The binder covers a surface of a bacterial universal stress protein formed by an aromatic-rich loop, a neighbouring helix and part of a strand, with several acidic side chains among them. It is an 82-residue helical minibinder. All structures and effects on binding described here come from computational prediction, not laboratory measurement.

Target sequence: MKRIHKILFPIDFAENLEPLLPWVSTMVNKFEATLYVLFVTQDLADFSSFYVPHANIQSFQEEALKGAQQKMKGVAQEFFKGFPHLKTRVEMGDPAAKVLEVAQQEGIDLIIMGSHGRKGLERTIFGSVCDRVLRGATCPVLTIPPKKA

Starting binder sequence: GITYEEARERLKRIFGPDQFSHVFALPGETLEERYARFSRKEAALREILADPYHSERSKELLRDLIIMAQVFKDVVREEMAQ

Structure prediction before any mutation:
Amino acid sequence: MKRIHKILFPIDFAENLEPLLPWVSTMVNKFEATLYVLFVTQDLADFSSFYVPHANIQSFQEEALKGAQQKMKGVAQEFFKGFPHLKTRVEMGDPAAKVLEVAQQEGIDLIIMGSHGRKGLERTIFGSVCDRVLRGATCPVLTIPPKKA
Amino acid sequence: GITYEEARERLKRIFGPDQFSHVFALPGETLEERYARFSRKEAALREILADPYHSERSKELLRDLIIMAQVFKDVVREEMAQ
Repeated sequence: MKRIHKILFPIDFAENLEPLLPWVSTMVNKFEATLYVLFVTQDLADFSSFYVPHANIQSFQEEALKGAQQKMKGVAQEFFKGFPHLKTRVEMGDPAAKVLEVAQQEGIDLIIMGSHGRKGLERTIFGSVCDRVLRGATCPVLTIPPKKA
Repeated sequence: GITYEEARERLKRIFGPDQFSHVFALPGETLEERYARFSRKEAALREILADPYHSERSKELLRDLIIMAQVFKDVVREEMAQ
């Protein structure tokens, strides 16, 4: 019998989390699992070829990481306060690669994620992250589709 | 912030007026692959810009990078048409 002790929930701060939370809560409660909430902020390393001063890139990355960490604290208080075993992480890098990396590092048993993202941008970027996670994951992935109108 | 026209003129001054996108080519990359790569870069920057925690200074940098990505995409597309 497979046991689920650790659940990873990658999030997008621009996404409305409320439709996803009932699913996450159900799975966490059913398995009495530790919930890992992860946000990955993309770095700008690949954009240095645009001849932007290195100091501006480094300053941006430092501010983005600090801002994301501060936002995560707010998100944890607003949406995850009642979860008895909560861990939050903010990482910088490629979203799909970091989700897979964290899953291996923490020994994650289940990944829960939205299959799309925000309307308008979801199908180009965040949907691609979900597809890449599915292709690379070594544990089950539960995808939550967007609600129909 | 930089305008599209300013960004395009800057690149022409640095790299010359014609077909300079190969300067940024990856090994073995076709023009179609290069166009797709810069399209993904633009899309990624727009996703980053949508995050709710950026300062106005950081947003200005992101907007400038988006404009640069658009210029590179357009240069590659023009080269593909030749």

In the starting model, the binder's second and third helices meet target Phe47 and Phe50, while its first helix reaches target Tyr51. The loop between the second and third helices sets binder Tyr53 against target Phe13 and Phe39, and the start of the third helix covers target Phe60 and Glu63. Each design is made from, and compared with, the best sequence so far, called the parent sequence. Mutations are always in the binder.

## Design 1

This design has aspartate in place of Glu47 and leucine in place of His54; relative to the parent sequence, predicted binding is essentially unchanged. Glu47 only grazes the target, whereas Asp47 forms a salt bridge with target Arg118 but approaches target Asp12, so attraction and repulsion may cancel. Leu54 keeps the contact with target Phe60 and adds Glu63. The binder shifts position, and neither mutation is kept.

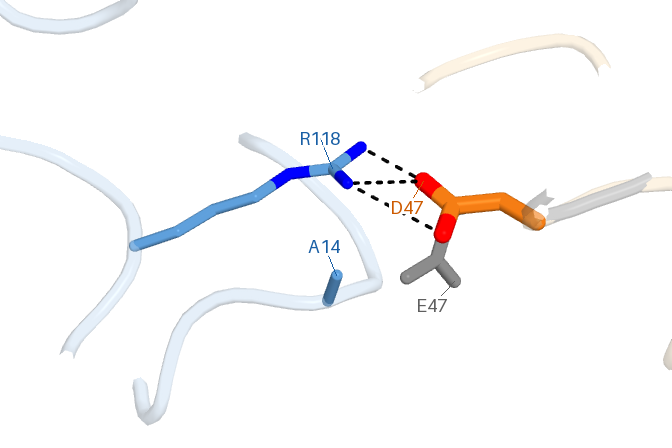
Aspartate in place of Glu47 near target Ala14 and Arg118, with the old binder overlaid on the new pose (old side chain gray, new orange, target residues blue). The close-ups each come from a single predicted structure, whose polar contacts are dashed; only those that persist from model to model count as bonds in the text.

## Design 2

The predicted effect on affinity of arginine in place of Asp51, phenylalanine in place of Pro52 and leucine in place of Ser58 is detrimental. In the parent sequence, Pro52 rests against target Phe13 and Lys71, and Ser58 hydrogen-bonds to target Glu63. The variant cannot be placed reliably, so its contacts offer no explanation, and it is set aside.

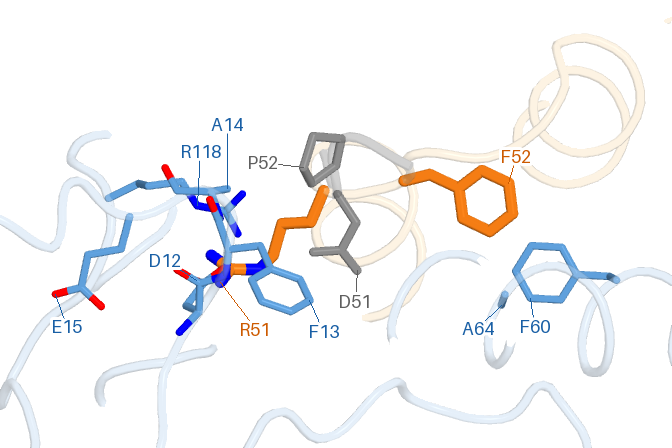
Arginine in place of Asp51 and phenylalanine in place of Pro52, overlaid on the earlier pose near target Asp12, Phe13 and Ala14.

## Design 3

Against the parent sequence, the variant with arginine in place of Glu47 and lysine in place of Phe72 ties on predicted affinity. Arg47 reaches target Ile125 from the second helix. Lys72, in the third, still lies against target Phe50, suggesting that its hydrocarbon stem can substitute for the ring. The parent sequence stands.

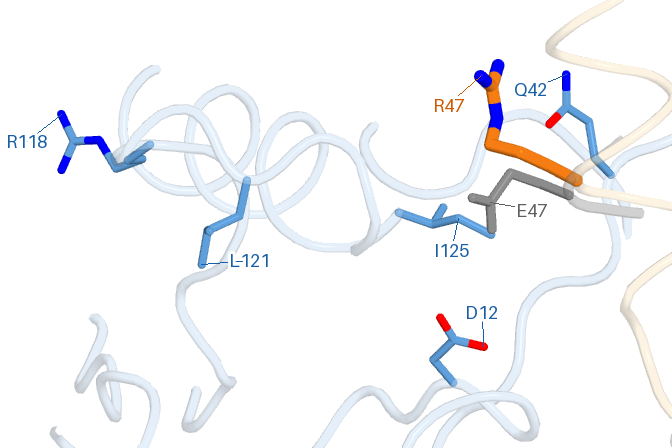
Arginine in place of Glu47, with target Asp12, Gln42, Arg118 and Ile125.

## Design 4

Modelled binding with glutamine in place of Glu47 holds. The neutral amide trades glancing contacts with target Gln42 and Arg118 for packing against Ile125. Removing this negative charge appears insufficient on its own, and the mutation is not retained.

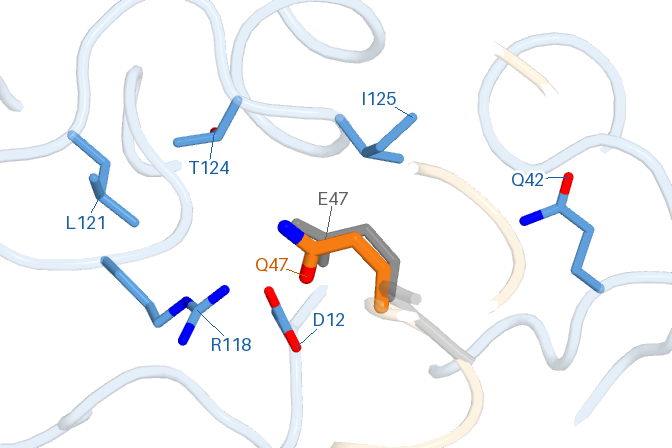
Glutamine in place of Glu47, with target Gln42, Arg118 and Ile125.

## Design 5

Against the target, the variant with tryptophan in place of Tyr53 is predicted to perform on par with the parent sequence. The larger ring occupies the same pocket of target Phe13, Phe39, Ala64, Gly67 and Ala68, adding contact with Lys71 but losing the hydrogen bond to Thr41. The pocket seems to accept either aromatic residue. Tyrosine stays.

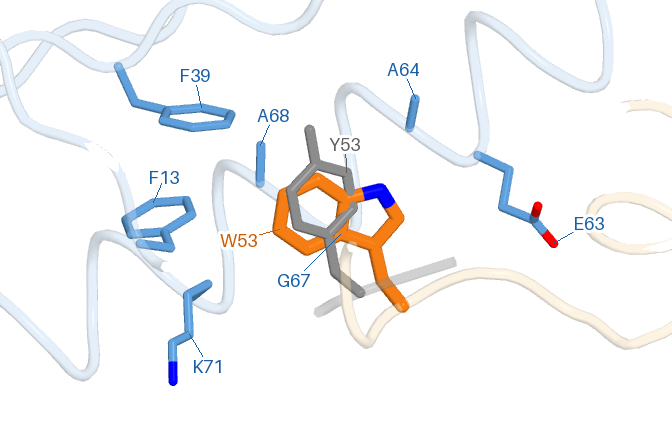
Tryptophan in place of Tyr53, among target Phe13, Phe39, Ala64 and Lys71.

## Design 6

The mutant with tyrosine in place of Arg40 and isoleucine in place of Ala43 looks neutral for predicted binding. On the second helix, Tyr40 meets target Gln42, Pro95 and Phe126, where arginine has no steady partner. Position 43 moves from target Ile125 to Glu122 and Phe126. The binder also shifts, and its Lys41 loses a hydrogen bond to the target Asp46 backbone, so losses may offset gains. Neither mutation is kept.

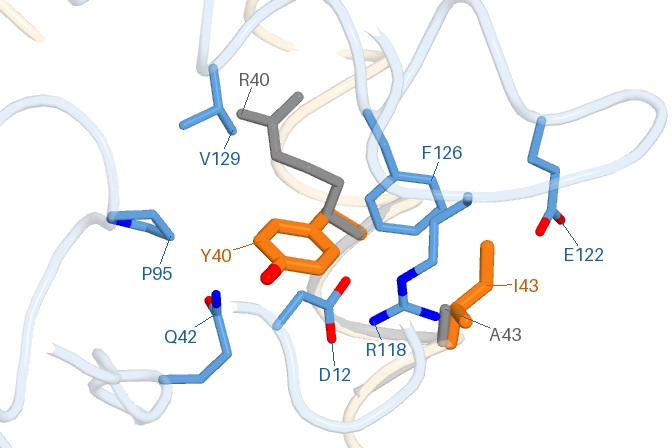
Tyrosine in place of Arg40 and isoleucine in place of Ala43 near target Gln42, Pro95 and Phe126, with the old binder overlaid on the new pose.

## Design 7

This design has leucine in place of Ala44, leucine in place of Ser58 and tyrosine in place of Met68; relative to the parent sequence, computed binding stays about the same. Leu44 reaches target Phe47 and Phe126, and Tyr68 adds target Tyr51. Leu58 gains target Ala64 but gives up the hydrogen bond to Glu63. The added nonpolar contact may only compensate for losses, including binder His54 and Leu62 leaving target Phe60. The parent sequence remains.

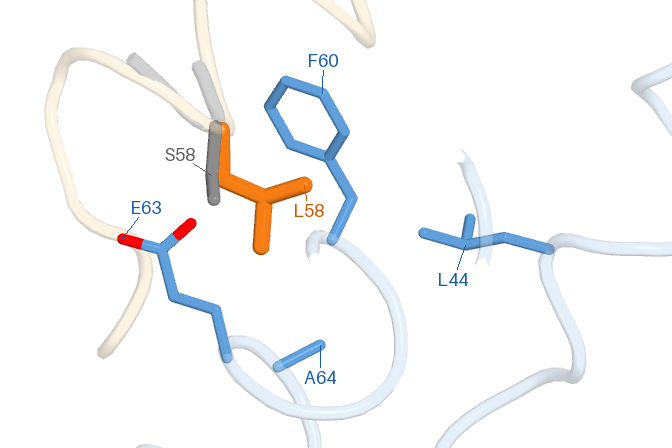
Leucine in place of Ser58, with target Phe60, Glu63 and Ala64.

## Design 8

The expected effect on affinity of glutamine in place of Leu45, methionine in place of Ile48 and isoleucine in place of Leu62 is unfavorable. The original residues contact target Phe47, Gln42 and Phe60, respectively. A polar amide may suit Phe47 poorly, but the modelled complex is too uncertain to show this, and no mutation is tested alone. All three are dropped.

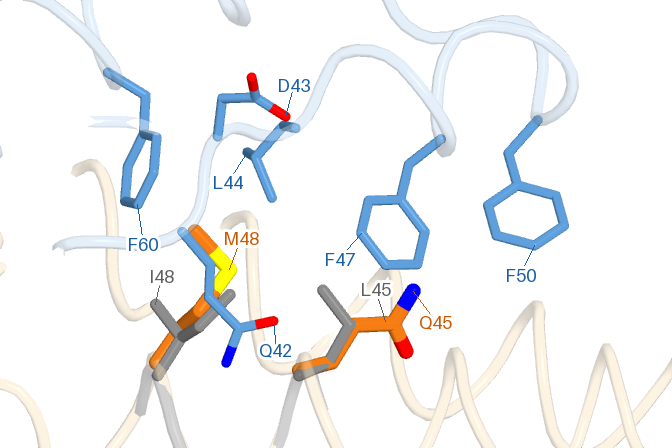
Methionine in place of Ile48 and glutamine in place of Leu45, overlaid on the earlier pose near target Gln42, Phe47 and Phe60.

## Design 9

Against the parent sequence, the variant with leucine in place of Phe24 and tryptophan in place of both Pro52 and Ser58 draws level on predicted affinity. In a shifted pose, Leu24 meets target Asp46, Phe47 and Phe50 instead of Ser49 and Tyr51. Trp58 spreads over target Asn56, Ser59 and Phe60 and preserves the hydrogen bond to Glu63, but Trp52 has no lasting contact. The interface seems merely rearranged, and the variant is not adopted.

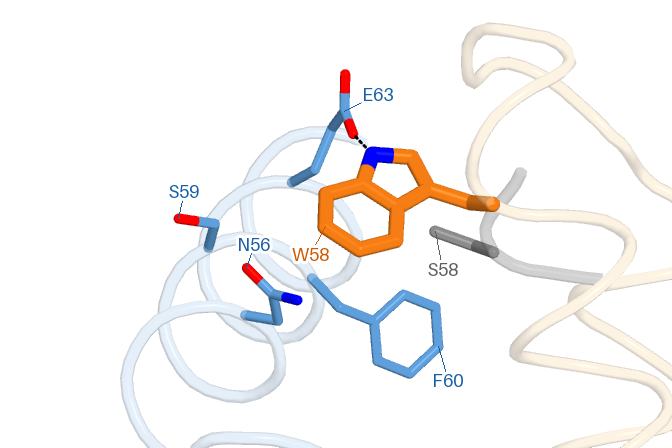
Tryptophan in place of Ser58, with target Asn56, Ser59, Phe60 and Glu63.

## Design 10

Predicted binding with lysine in place of Ala44 improves. Alanine, in the second helix, scarcely reaches target Gln42. Lysine lies along target Gln42 and Phe47 and forms a salt bridge with Asp46, while binder Leu11 and Ile14 gain contact with target Tyr51. A nonpolar stem with a positive tip probably suits this adjoining ring and acid; the leucine in design 7 offers only nonpolar contact. This design becomes the parent sequence.

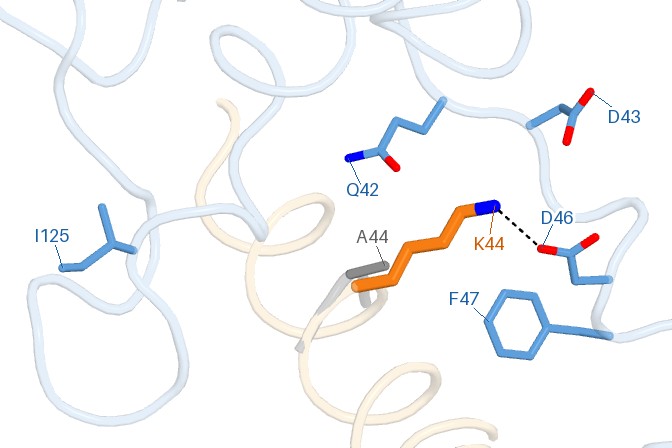
Lysine in place of Ala44, with target Gln42, Asp46 and Phe47.

## Design 11

Against the target, the variant with glutamine in place of Phe72 is expected to perform much like the parent sequence. Contact with target Phe50 becomes marginal at this position, while binder Met68 picks up target Tyr51. As in design 3, the ring appears dispensable, although Phe72 is retained.

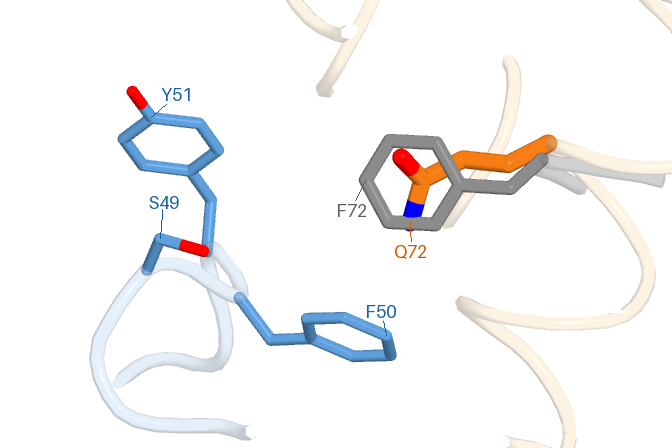
Glutamine in place of Phe72, with target Ser49, Phe50 and Tyr51.

## Design 12

The mutant with aspartate in place of Tyr53 looks like a large step backward in predicted binding. Asp53 forms a salt bridge with target Lys71 but abandons the pocket around Phe13 and Phe39 and the hydrogen bond to Thr41. A charge pair apparently cannot replace an aromatic ring in this largely nonpolar site. The mutation is discarded.

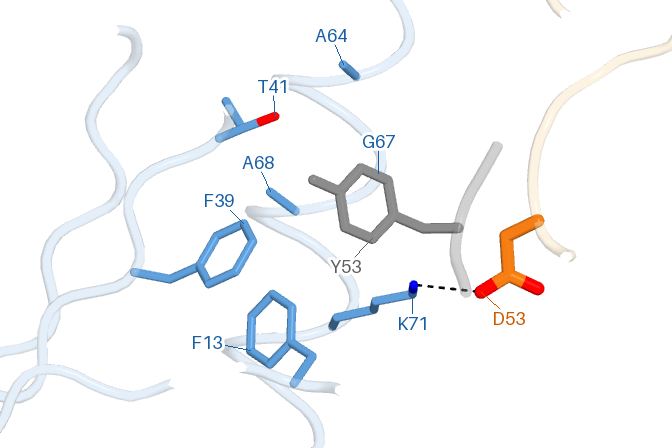
Aspartate in place of Tyr53, with target Phe13, Phe39, Thr41 and Lys71.

## Design 13

This design has aspartate in place of Tyr53 and serine in place of Ala69; relative to the parent sequence, predicted binding deteriorates sharply. Ala69 ordinarily touches target Phe50, but no dependable arrangement emerges for this variant. Design 12 suggests that losing tyrosine is enough to explain the decline, leaving the effect of serine unknown. Neither mutation is kept.

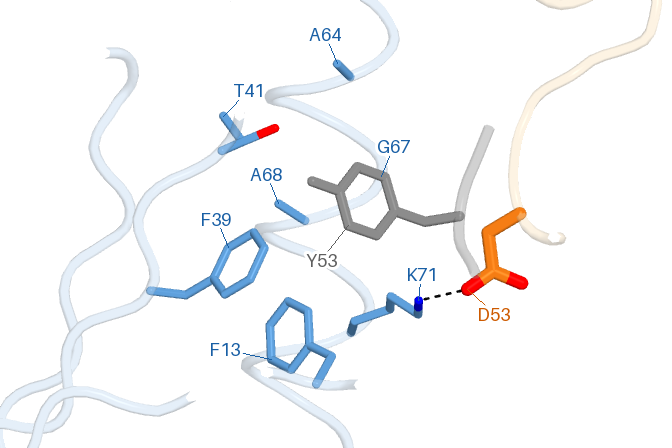
Aspartate in place of Tyr53, with target Phe13, Phe39, Ala64 and Ala68.

## Design 14

The computed effect on affinity of aspartate in place of Phe24, leucine in place of Phe38 and arginine in place of Glu47 is beneficial. Loop residue Phe24 has no steady contact in the current parent sequence, whereas Asp24 hydrogen-bonds to target Ser49. Leu38 maintains the packing against target Phe50. Position 47 leaves target Arg118 for a salt bridge with Glu122 and contact with Ile125. The new polar pairings plausibly help, but no mutation is isolated, and Arg47 also occurs in the neutral design 3. All three are carried forward.

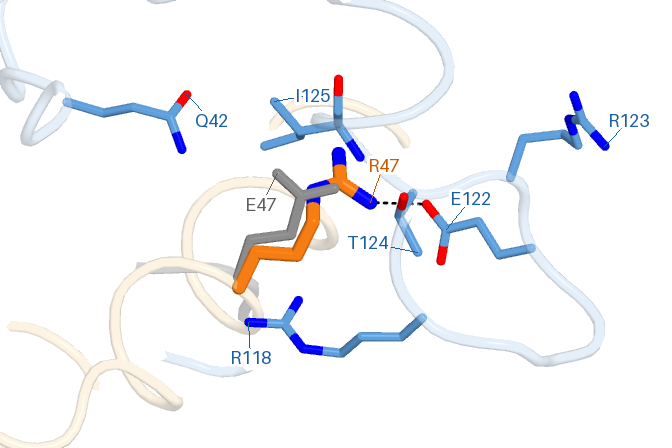
Arginine in place of Glu47, with target Arg118, Glu122 and Ile125.

## Design 15

Against the parent sequence, the variant with leucine in place of Phe15 and glutamine in place of Asp51 wins on predicted affinity. Leu15, in the first helix, preserves the contact with target Tyr51. In the loop, Asp51 sits near the like charge of target Asp12, whereas Gln51 hydrogen-bonds to that residue and the target Phe13 backbone and rests against Phe39. Replacing repulsion with hydrogen bonds is a likely explanation, though the mutations are not tested separately. Both join the parent sequence.

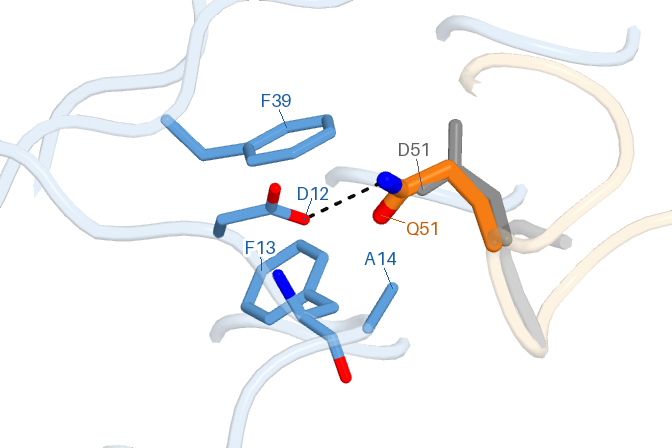
Glutamine in place of Asp51, with target Asp12, Phe13 and Phe39.

## Design 16

Modelled binding with tyrosine in place of Lys44 and methionine in place of Gln51 worsens greatly. Tyr44 still contacts target Gln42 and Phe47 but cannot form the salt bridge with Asp46. Met51 touches target Ala14 and Phe39 without the hydrogen bonds of glutamine. Packing survives at both sites, which points to the lost polar interactions, although their shares are unresolved. The parent sequence stands.

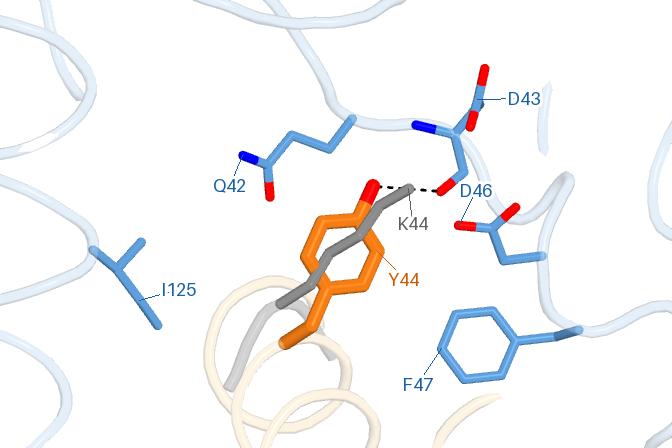
Tyrosine in place of Lys44, with target Gln42, Asp46 and Phe47.

## Design 17

Against the target, the variant with lysine in place of Phe72 is predicted to match the parent sequence. Lys72 stays against target Phe50 and exchanges contact with Tyr51 for hydrogen bonds to Ser49, while binder Leu38 loses target Phe50. These changes appear to balance, and the mutation is not kept.

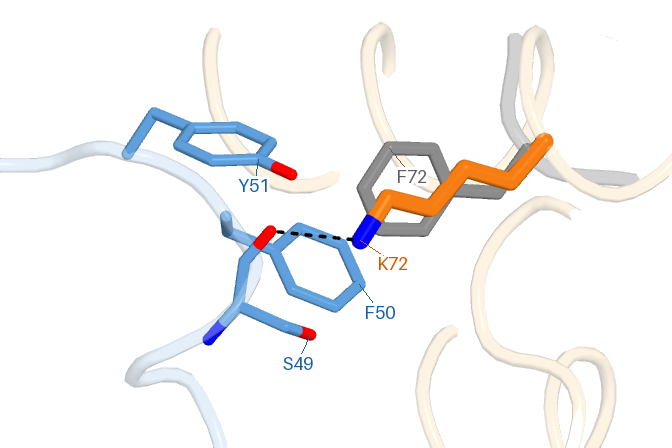
Lysine in place of Phe72, with target Ser49, Phe50 and Tyr51.

## Resulting sequence and target preferences

Design 15 is the best overall, with a confidently modelled interface and far better predicted binding than the start. It carries the new residues Leu15, Asp24, Leu38, Lys44, Arg47 and Gln51.

Final binder sequence: GITYEEARERLKRILGPDQFSHVDALPGETLEERYARLSRKEAKLRRILAQPYHSERSKELLRDLIIMAQVFKDVVREEMAQ

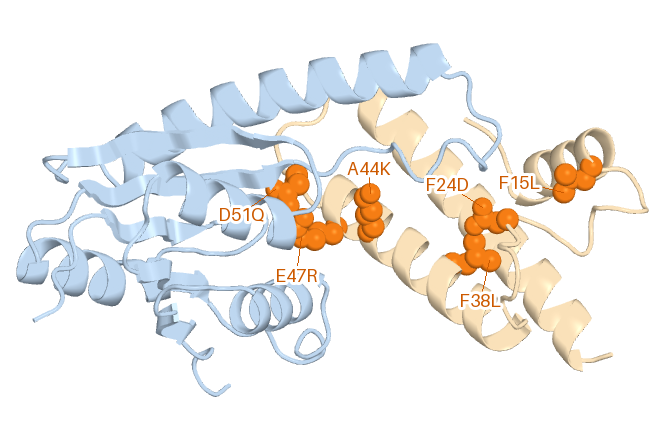
The whole final complex, with the target pale blue, the binder pale orange and side chains that differ from the start as orange spheres.

The predictions favor an aromatic residue, tyrosine or tryptophan, at binder position 53 to fill the pocket beside target Phe13 and Phe39. Nonpolar binder residues cover the other target rings: Leu11, Ile14 and Leu15 meet target Tyr51; Leu38, Leu65, Met68 and Ala69 meet target Phe50; Leu45 meets target Phe47; and Ile48, Leu61 and Leu62 meet target Phe60.

Around this packing, the predictions favor partners for the target's acids. The clearest case is lysine at binder position 44, facing target Asp46. Supported only in combination with other mutations are glutamine at 51 and arginine at 47, both paired with target Asp12 in the final model, and aspartate at 24, paired with target Ser49. Binder position 72 tolerates phenylalanine, lysine or glutamine.

The predictions argue against aspartate at 53, against removing the polar pairings at 44 and 51 together, and probably against an acid next to target Asp12. Designs that mainly add hydrophobic bulk bring no predicted gain, so the favored additions are side chains that both pack and match the nearby polar groups.